The chemical problem at this site was to fit antibody loops against a largely helical surface that mixes exposed aromatic and aliphatic groups with small polar side chains and flanking lysines. Covering such a surface buries greasy atoms, but it also takes water away from polar ones, which then need new partners. The target was the DNA/RNA-binding protein Alba from a Candidatus Bathyarchaeota archaeon, possibly just one domain of it.

Target sequence: MGSQLDTIKVGKKEVWAYVTACITSFNSGCKELTIRARGDAISKAVDVVNSLERSFLKKIDIKDIKISSDELEDGDKKIWKSAIEIRIAIS

Starting antibody Fv: VH: QVQLQESGPGLVKPSETLSLTCTVSGGPIDRFSWSWIRQPPGKGLEWIGYILFKEIIQYNPSLKSRVTISVDTAKNQFSLNLNSVTAADTAVYYCARFPFGPPDYIEKNANKHVWGQGTPVTVSS VL: DIVMTQSPLSLPVTPGEPASMSCRSSQSPLLFKGFISLDWYLQKPGQSPQLLIYLASNRASGVSDRFSGSGSGTNFTLKISRVEAEDVGVYYCMQSSVLPHTFGPGTKVDIK

Here is the predicted structure of the unmutated complex.
Amino acid sequence: MGSQLDTIKVGKKEVWAYVTACITSFNSGCKELTIRARGDAISKAVDVVNSLERSFLKKIDIKDIKISSDELEDGDKKIWKSAIEIRIAIS
Amino acid sequence: QVQLQESGPGLVKPSETLSLTCTVSGGPIDRFSWSWIRQPPGKGLEWIGYILFKEIIQYNPSLKSRVTISVDTAKNQFSLNLNSVTAADTAVYYCARFPFGPPDYIEKNANKHVWGQGTPVTVSS
Amino acid sequence: DIVMTQSPLSLPVTPGEPASMSCRSSQSPLLFKGFISLDWYLQKPGQSPQLLIYLASNRASGVSDRFSGSGSGTNFTLKISRVEAEDVGVYYCMQSSVLPHTFGPGTKVDIK
């Protein structure tokens, strides 16, 4: 599988754009994807997974959910943001 | 009415980097798929990759090791860099906007497909 | 990769007569439940491609009702009910259900 097909980083766009990317990746032969989001995008990441399950032909299994804190740089300062990783697979 | 225009050098030497820019006028780069597609002389169309909503970037696996697509929202442009070119990269390069999404969204935005004019690029010594 | 094939590759036509061309995909180009992510484009001589049909069967805005798309599974058809001189060019099908997005090789429509 191509490396870009393994992780979808959820940002500020509409939920279904990320859903479409996930479906495209699964239809290209990927068996698992990681949905990653930080801060305000965490709720959207959950929405992406739920919307994908409603719209995709194959059943989606949630394999793992991890929460963490990412260290980021804001100018010359370091900040931490909450993060989620949702690992999903088709069965 | 959104318009797309490709720009960049028409001649690139083998092993160098092809750099193209798509300038978008008449609307922002914020929704839809923003894609690069190429057409070698006398041949069909090949999808290179896209940016969805400035944050999701996906590439044709055949080109992934050499290609970078990026967006500059301040200039309302998105760009293609293709490293280590060979004669096989000679083509007309198009930028395009495509709606992506569920059927209702596609129906609502079906008139939002836009292609640039295309820019010919020759890779030659 | 989904391989797209088209037949015929060359289609000579007579104005006023119907024309038909086909597109086959190596896998069904499904993206959302019940919807086929297959488009048809026309590239007129010297021009960029333009959308004719989306989701296998829907005409794009401004496209003549002489054009119709149909198909299911892996077989898709574009029909022109009455060919006009401005219909010359290369017709491409494209799938956007899996990466990479792929185009067929094209059907070149020319006046006899």

Every structure and every verdict on binding here came from computation, not experiment. Numbering runs sequentially along each chain rather than by an antibody scheme. Antibody residues are marked heavy or light, and unmarked ones belong to the target. Each mutant was made from, and compared with, the best design so far, called the reference. At first this was the starting Fv, which the model could not place reliably on Alba.

The first mutant carried heavy D30T, trading an acid in CDR-H1, with no assignable contacts, for a neutral, branched side chain. Predicted affinity fell. With neither design convincingly docked, the comparison was uncertain and had no structural explanation.

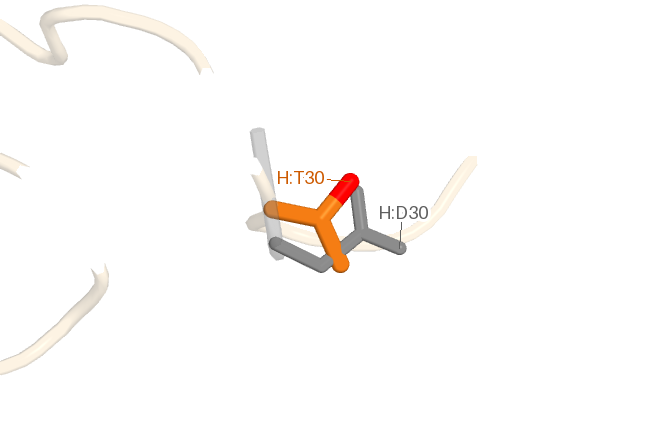
Heavy D30T, with the old binder overlaid on the new model, the old side chain gray and the new one orange; target residues, blue in these close-ups, are too distant to appear. Here and below, any dashes link polar atoms that lie close in one sampled model; the text counts only contacts that most of the models share.

Light L99F put an aromatic ring in place of a CDR-L3 leucine whose partners were likewise unknown. This mutant was less likely to bind, by the model, and the extra hydrophobic surface produced no defined complex.

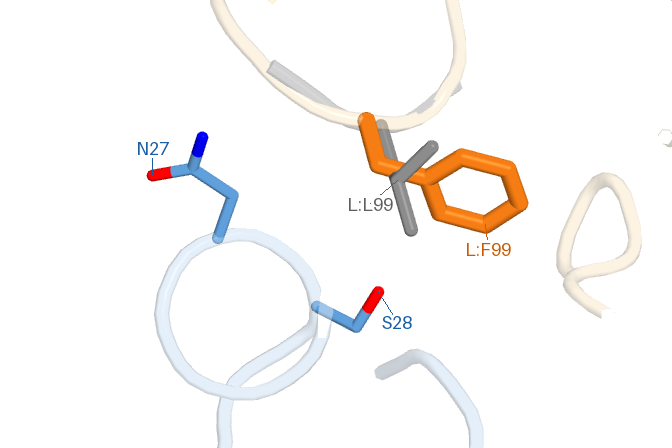
Light L99F near N27 and S28, with the old binder overlaid on the new model.

Next door, light V98L lengthened another unplaced side chain by one carbon. The edit was predicted to be harmful, although the antibody's position remained too uncertain to say why.

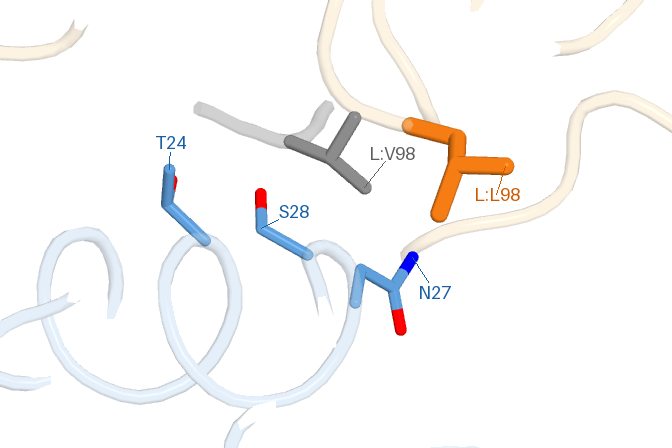
Light V98L with T24, N27 and S28.

Light L30Y and light S97T came together, enlarging residues in CDR-L1 and CDR-L3 that had no established contacts. The pair was expected to reduce affinity. No reliable interface emerged, and the effects of the two edits could not be separated.

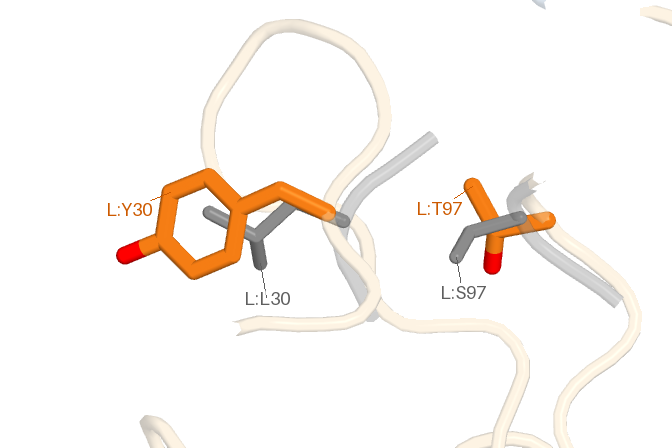
Light L30Y and S97T, with the old binder overlaid on the new model and no target residue near enough to draw.

Heavy F53Y added a hydroxyl to a CDR-H2 ring, again without known partners. Predicted affinity dropped, and the model offered no trustworthy geometry in which to judge the new polar group.

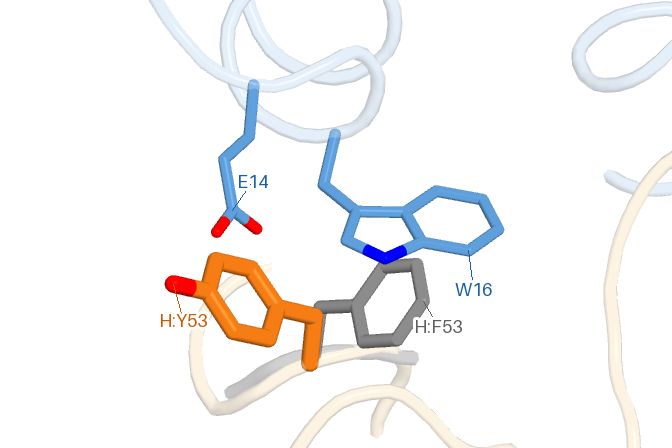
Heavy F53Y near E14 and W16, with the old binder overlaid on the new model.

In CDR-L1, light L31Q exchanged an unplaced leucine for a polar amide. The model rated this mutant less likely to bind. It too failed to dock convincingly, so the starting Fv remained the reference.

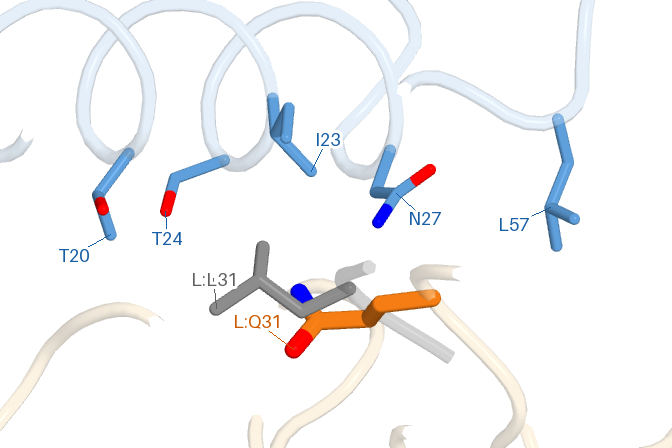
Light L31Q with T20, I23, T24, N27 and L57.

Light F32Y added a hydroxyl to the neighbouring phenylalanine, which also had no defined contacts. This edit was expected to enhance affinity, and the mutant became the reference. A credible complex now appeared, with the tyrosine lying against V19, I23 and S55 and hydrogen bonding to both the side chain and the backbone of T20. Tyrosine probably suited this patch because its ring could cover the aliphatic groups while its hydroxyl satisfied the polar atoms beside them. Hydrogen bonds are directional, so they may also have helped to single out one orientation.

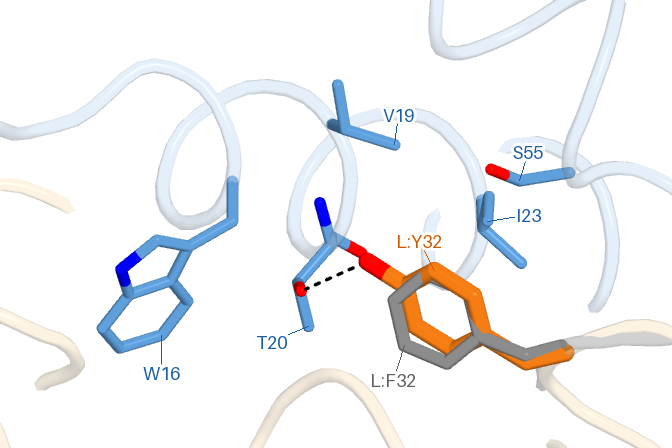
Light F32Y with W16, V19, T20, I23 and S55.

Heavy S33Y placed a tyrosine in CDR-H1, where the serine had no persistent contact with Alba. Predicted affinity fell sharply, and the docking became unreliable again. A serine that touches no target residue need not have room around it, and the large ring may have crowded the interface or nearby loops.

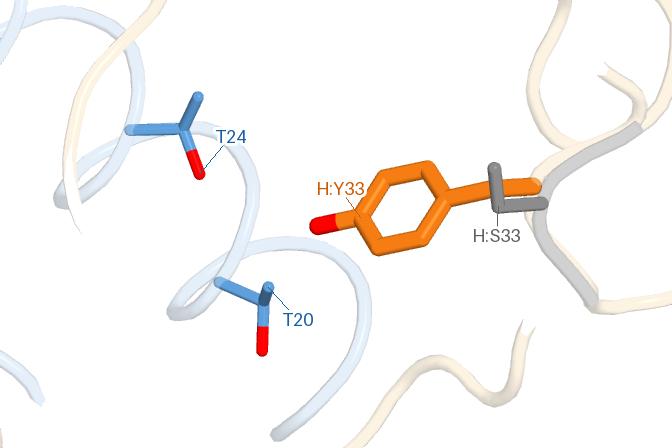
Heavy S33Y near T20 and T24, with the mutant overlaid on the earlier design's complex.

Light Y32I replaced the tyrosine that covered V19, I23 and S55 and bonded to T20. The edit was predicted to be very harmful, and the defined complex disappeared. Isoleucine has neither ring nor hydroxyl. Since phenylalanine had not supported a clear complex either, hydrophobicity alone seemed insufficient here.

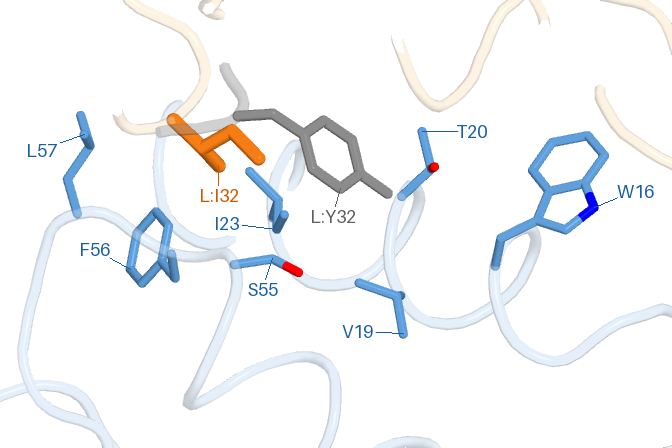
Light Y32I with W16, V19, T20, I23, S55, F56 and L57, the mutant overlaid on the earlier design's complex.

Heavy F100W was combined with light K33D. The CDR-H3 phenylalanine had rested on T20, while the CDR-L1 lysine had touched F56 and made a backbone-to-backbone hydrogen bond with S55. Together the edits were expected to reduce affinity, and the model lost its hold on the arrangement. The larger indole may have fitted poorly, or the shorter, oppositely charged aspartate may have unsettled CDR-L1; neither was tested alone.

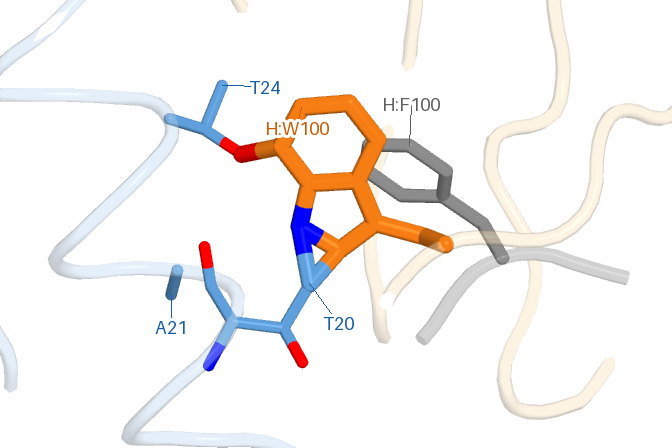
Heavy F100W with T20, A21 and T24.

Light L30V shortened a leucine that had leaned on L57. Predicted affinity rose markedly, and this mutant became the reference. The valine's backbone hydrogen bonded to N27, and across the interface heavy F53 gained contact with K13. Since neither contact used the valine side chain, the smaller, beta-branched residue probably acted indirectly, letting CDR-L1 and the whole Fv seat better.

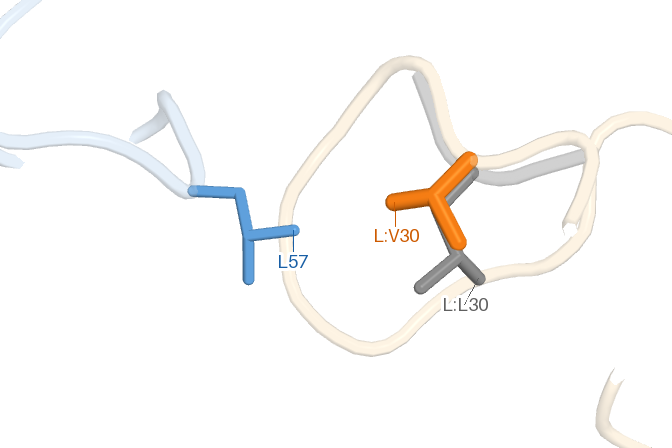
Light L30V beside L57.

Heavy F53G and heavy F98I then removed two aromatic rings. The first had by now lain against K13, W16 and A17, whereas the second, in CDR-H3, had no lasting target contact. The mutant was more likely to bind, by the model, and both edits were carried forward in the new reference. The glycine only grazed K13 and the isoleucine stayed off the target, but heavy I56 now met A17. Losing the ring may have let CDR-H2 settle differently, or the isoleucine may have adjusted CDR-H3 from within. Neither edit could be credited alone.

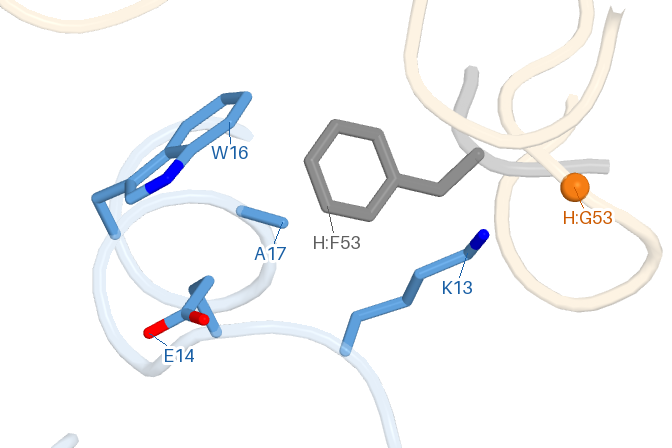
Heavy F53G with K13, E14, W16 and A17.

Heavy D30T returned, this time with light L31Y. The aspartate's backbone now bonded to K13, and the leucine sat against I23. The pair was expected to reduce affinity greatly, and no dependable complex remained. Tyrosine may have been too bulky beside I23, and threonine gave up a negative charge near a lysine, but the share of each was unknown.

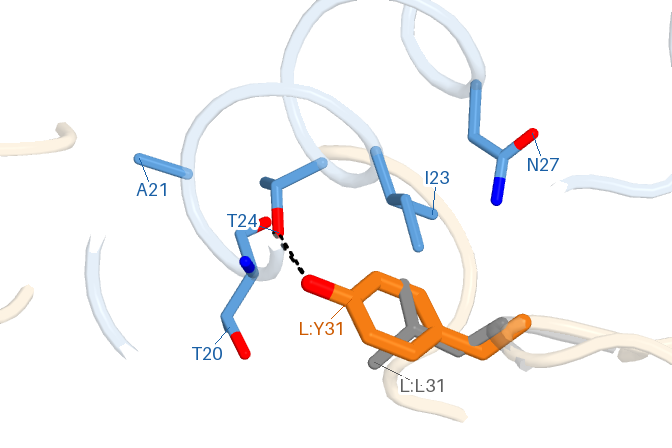
Light L31Y with T20, A21, I23, T24 and N27.

Heavy G101Y introduced a large side chain at a CDR-H3 glycine that had just brushed W16 and T20. By the model, binding became far less likely, and the docking was lost. There was probably no room for a ring so close to the helix, or else the loop needed a backbone conformation that glycine adopts most easily.

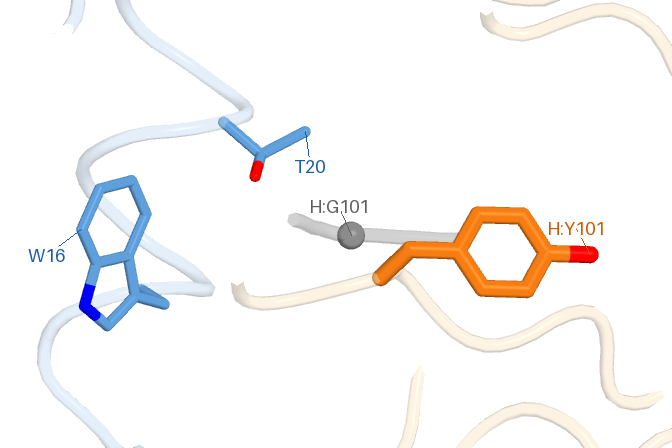
Heavy G101Y with W16 and T20.

Heavy P102K replaced the adjacent proline, which lay against W16. The edit was predicted to be harmful. Yet the lysine still touched W16, and light Y32 gained a hydrogen bond to that residue's backbone, so the contacts did not explain the loss. Proline may have been useful for stiffening the loop.

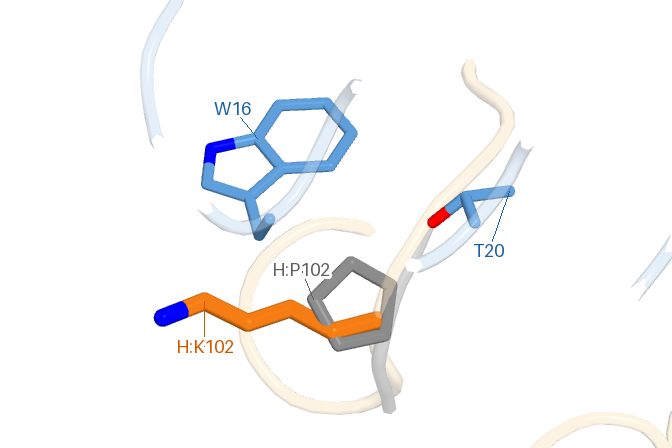
Heavy P102K with W16 and T20.

Heavy L52I moved the branch point of a CDR-H2 leucine that had made glancing contact with K13, W16 and A17. Predicted affinity declined. The isoleucine skimmed only K13, although heavy I56 picked up A21. Leucine's shape perhaps filled this spot better, but such light contacts made that a tentative reading.

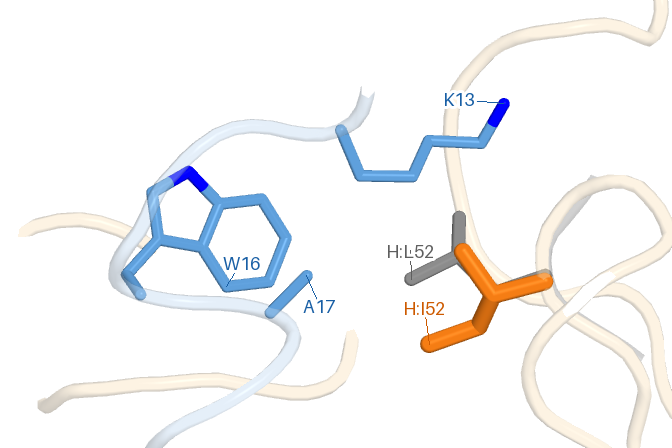
Heavy L52I with K13, W16 and A17.

The best design overall therefore carried light F32Y, light L30V, heavy F53G and heavy F98I. Its interface was modelled with confidence, and its predicted affinity was far above that of the starting Fv.

Final sequence: VH: QVQLQESGPGLVKPSETLSLTCTVSGGPIDRFSWSWIRQPPGKGLEWIGYILGKEIIQYNPSLKSRVTISVDTAKNQFSLNLNSVTAADTAVYYCARIPFGPPDYIEKNANKHVWGQGTPVTVSS VL: DIVMTQSPLSLPVTPGEPASMSCRSSQSPVLYKGFISLDWYLQKPGQSPQLLIYLASNRASGVSDRFSGSGSGTNFTLKISRVEAEDVGVYYCMQSSVLPHTFGPGTKVDIK

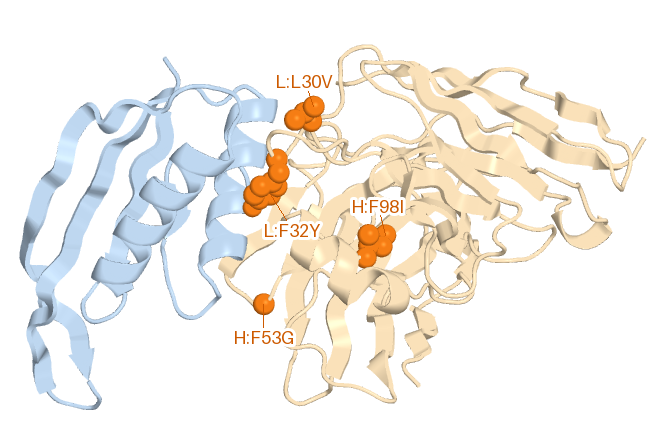
The whole final complex, with Alba pale blue, the antibody pale orange and side chains that differ from the start as orange spheres.

The predictions favored, above all, a tyrosine at light 32, covering V19, I23 and S55 while hydrogen bonding to T20. Around it they favored a compact valine at light 30, which touched L57 in the final model, and retained light L31 on I23 and light K33 against S55 and L57. Backbone hydrogen bonds tied light V30 and S97 to N27, light K33 to S55 and light L99 to S28. The aliphatic light V98 rested on N27, and light L99 on Q4, T24 and S28.

On the heavy side, the preferred design laid F100 on T20, P102 and Y105 on W16, and I56 on A17 and Y18. Polar contacts lined the edge, from heavy E55 to K12 and Y18, and from the backbones of heavy D30 and Y59 to K13 and S3, though several of these positions were never varied. The model favored keeping heavy 33 and 101 small, proline at heavy 102 and leucine at heavy 52, with heavy G53 and I98 taken as a pair. It disfavored losing the light 32 hydroxyl and adding aromatic bulk where small residues sat close to the helix.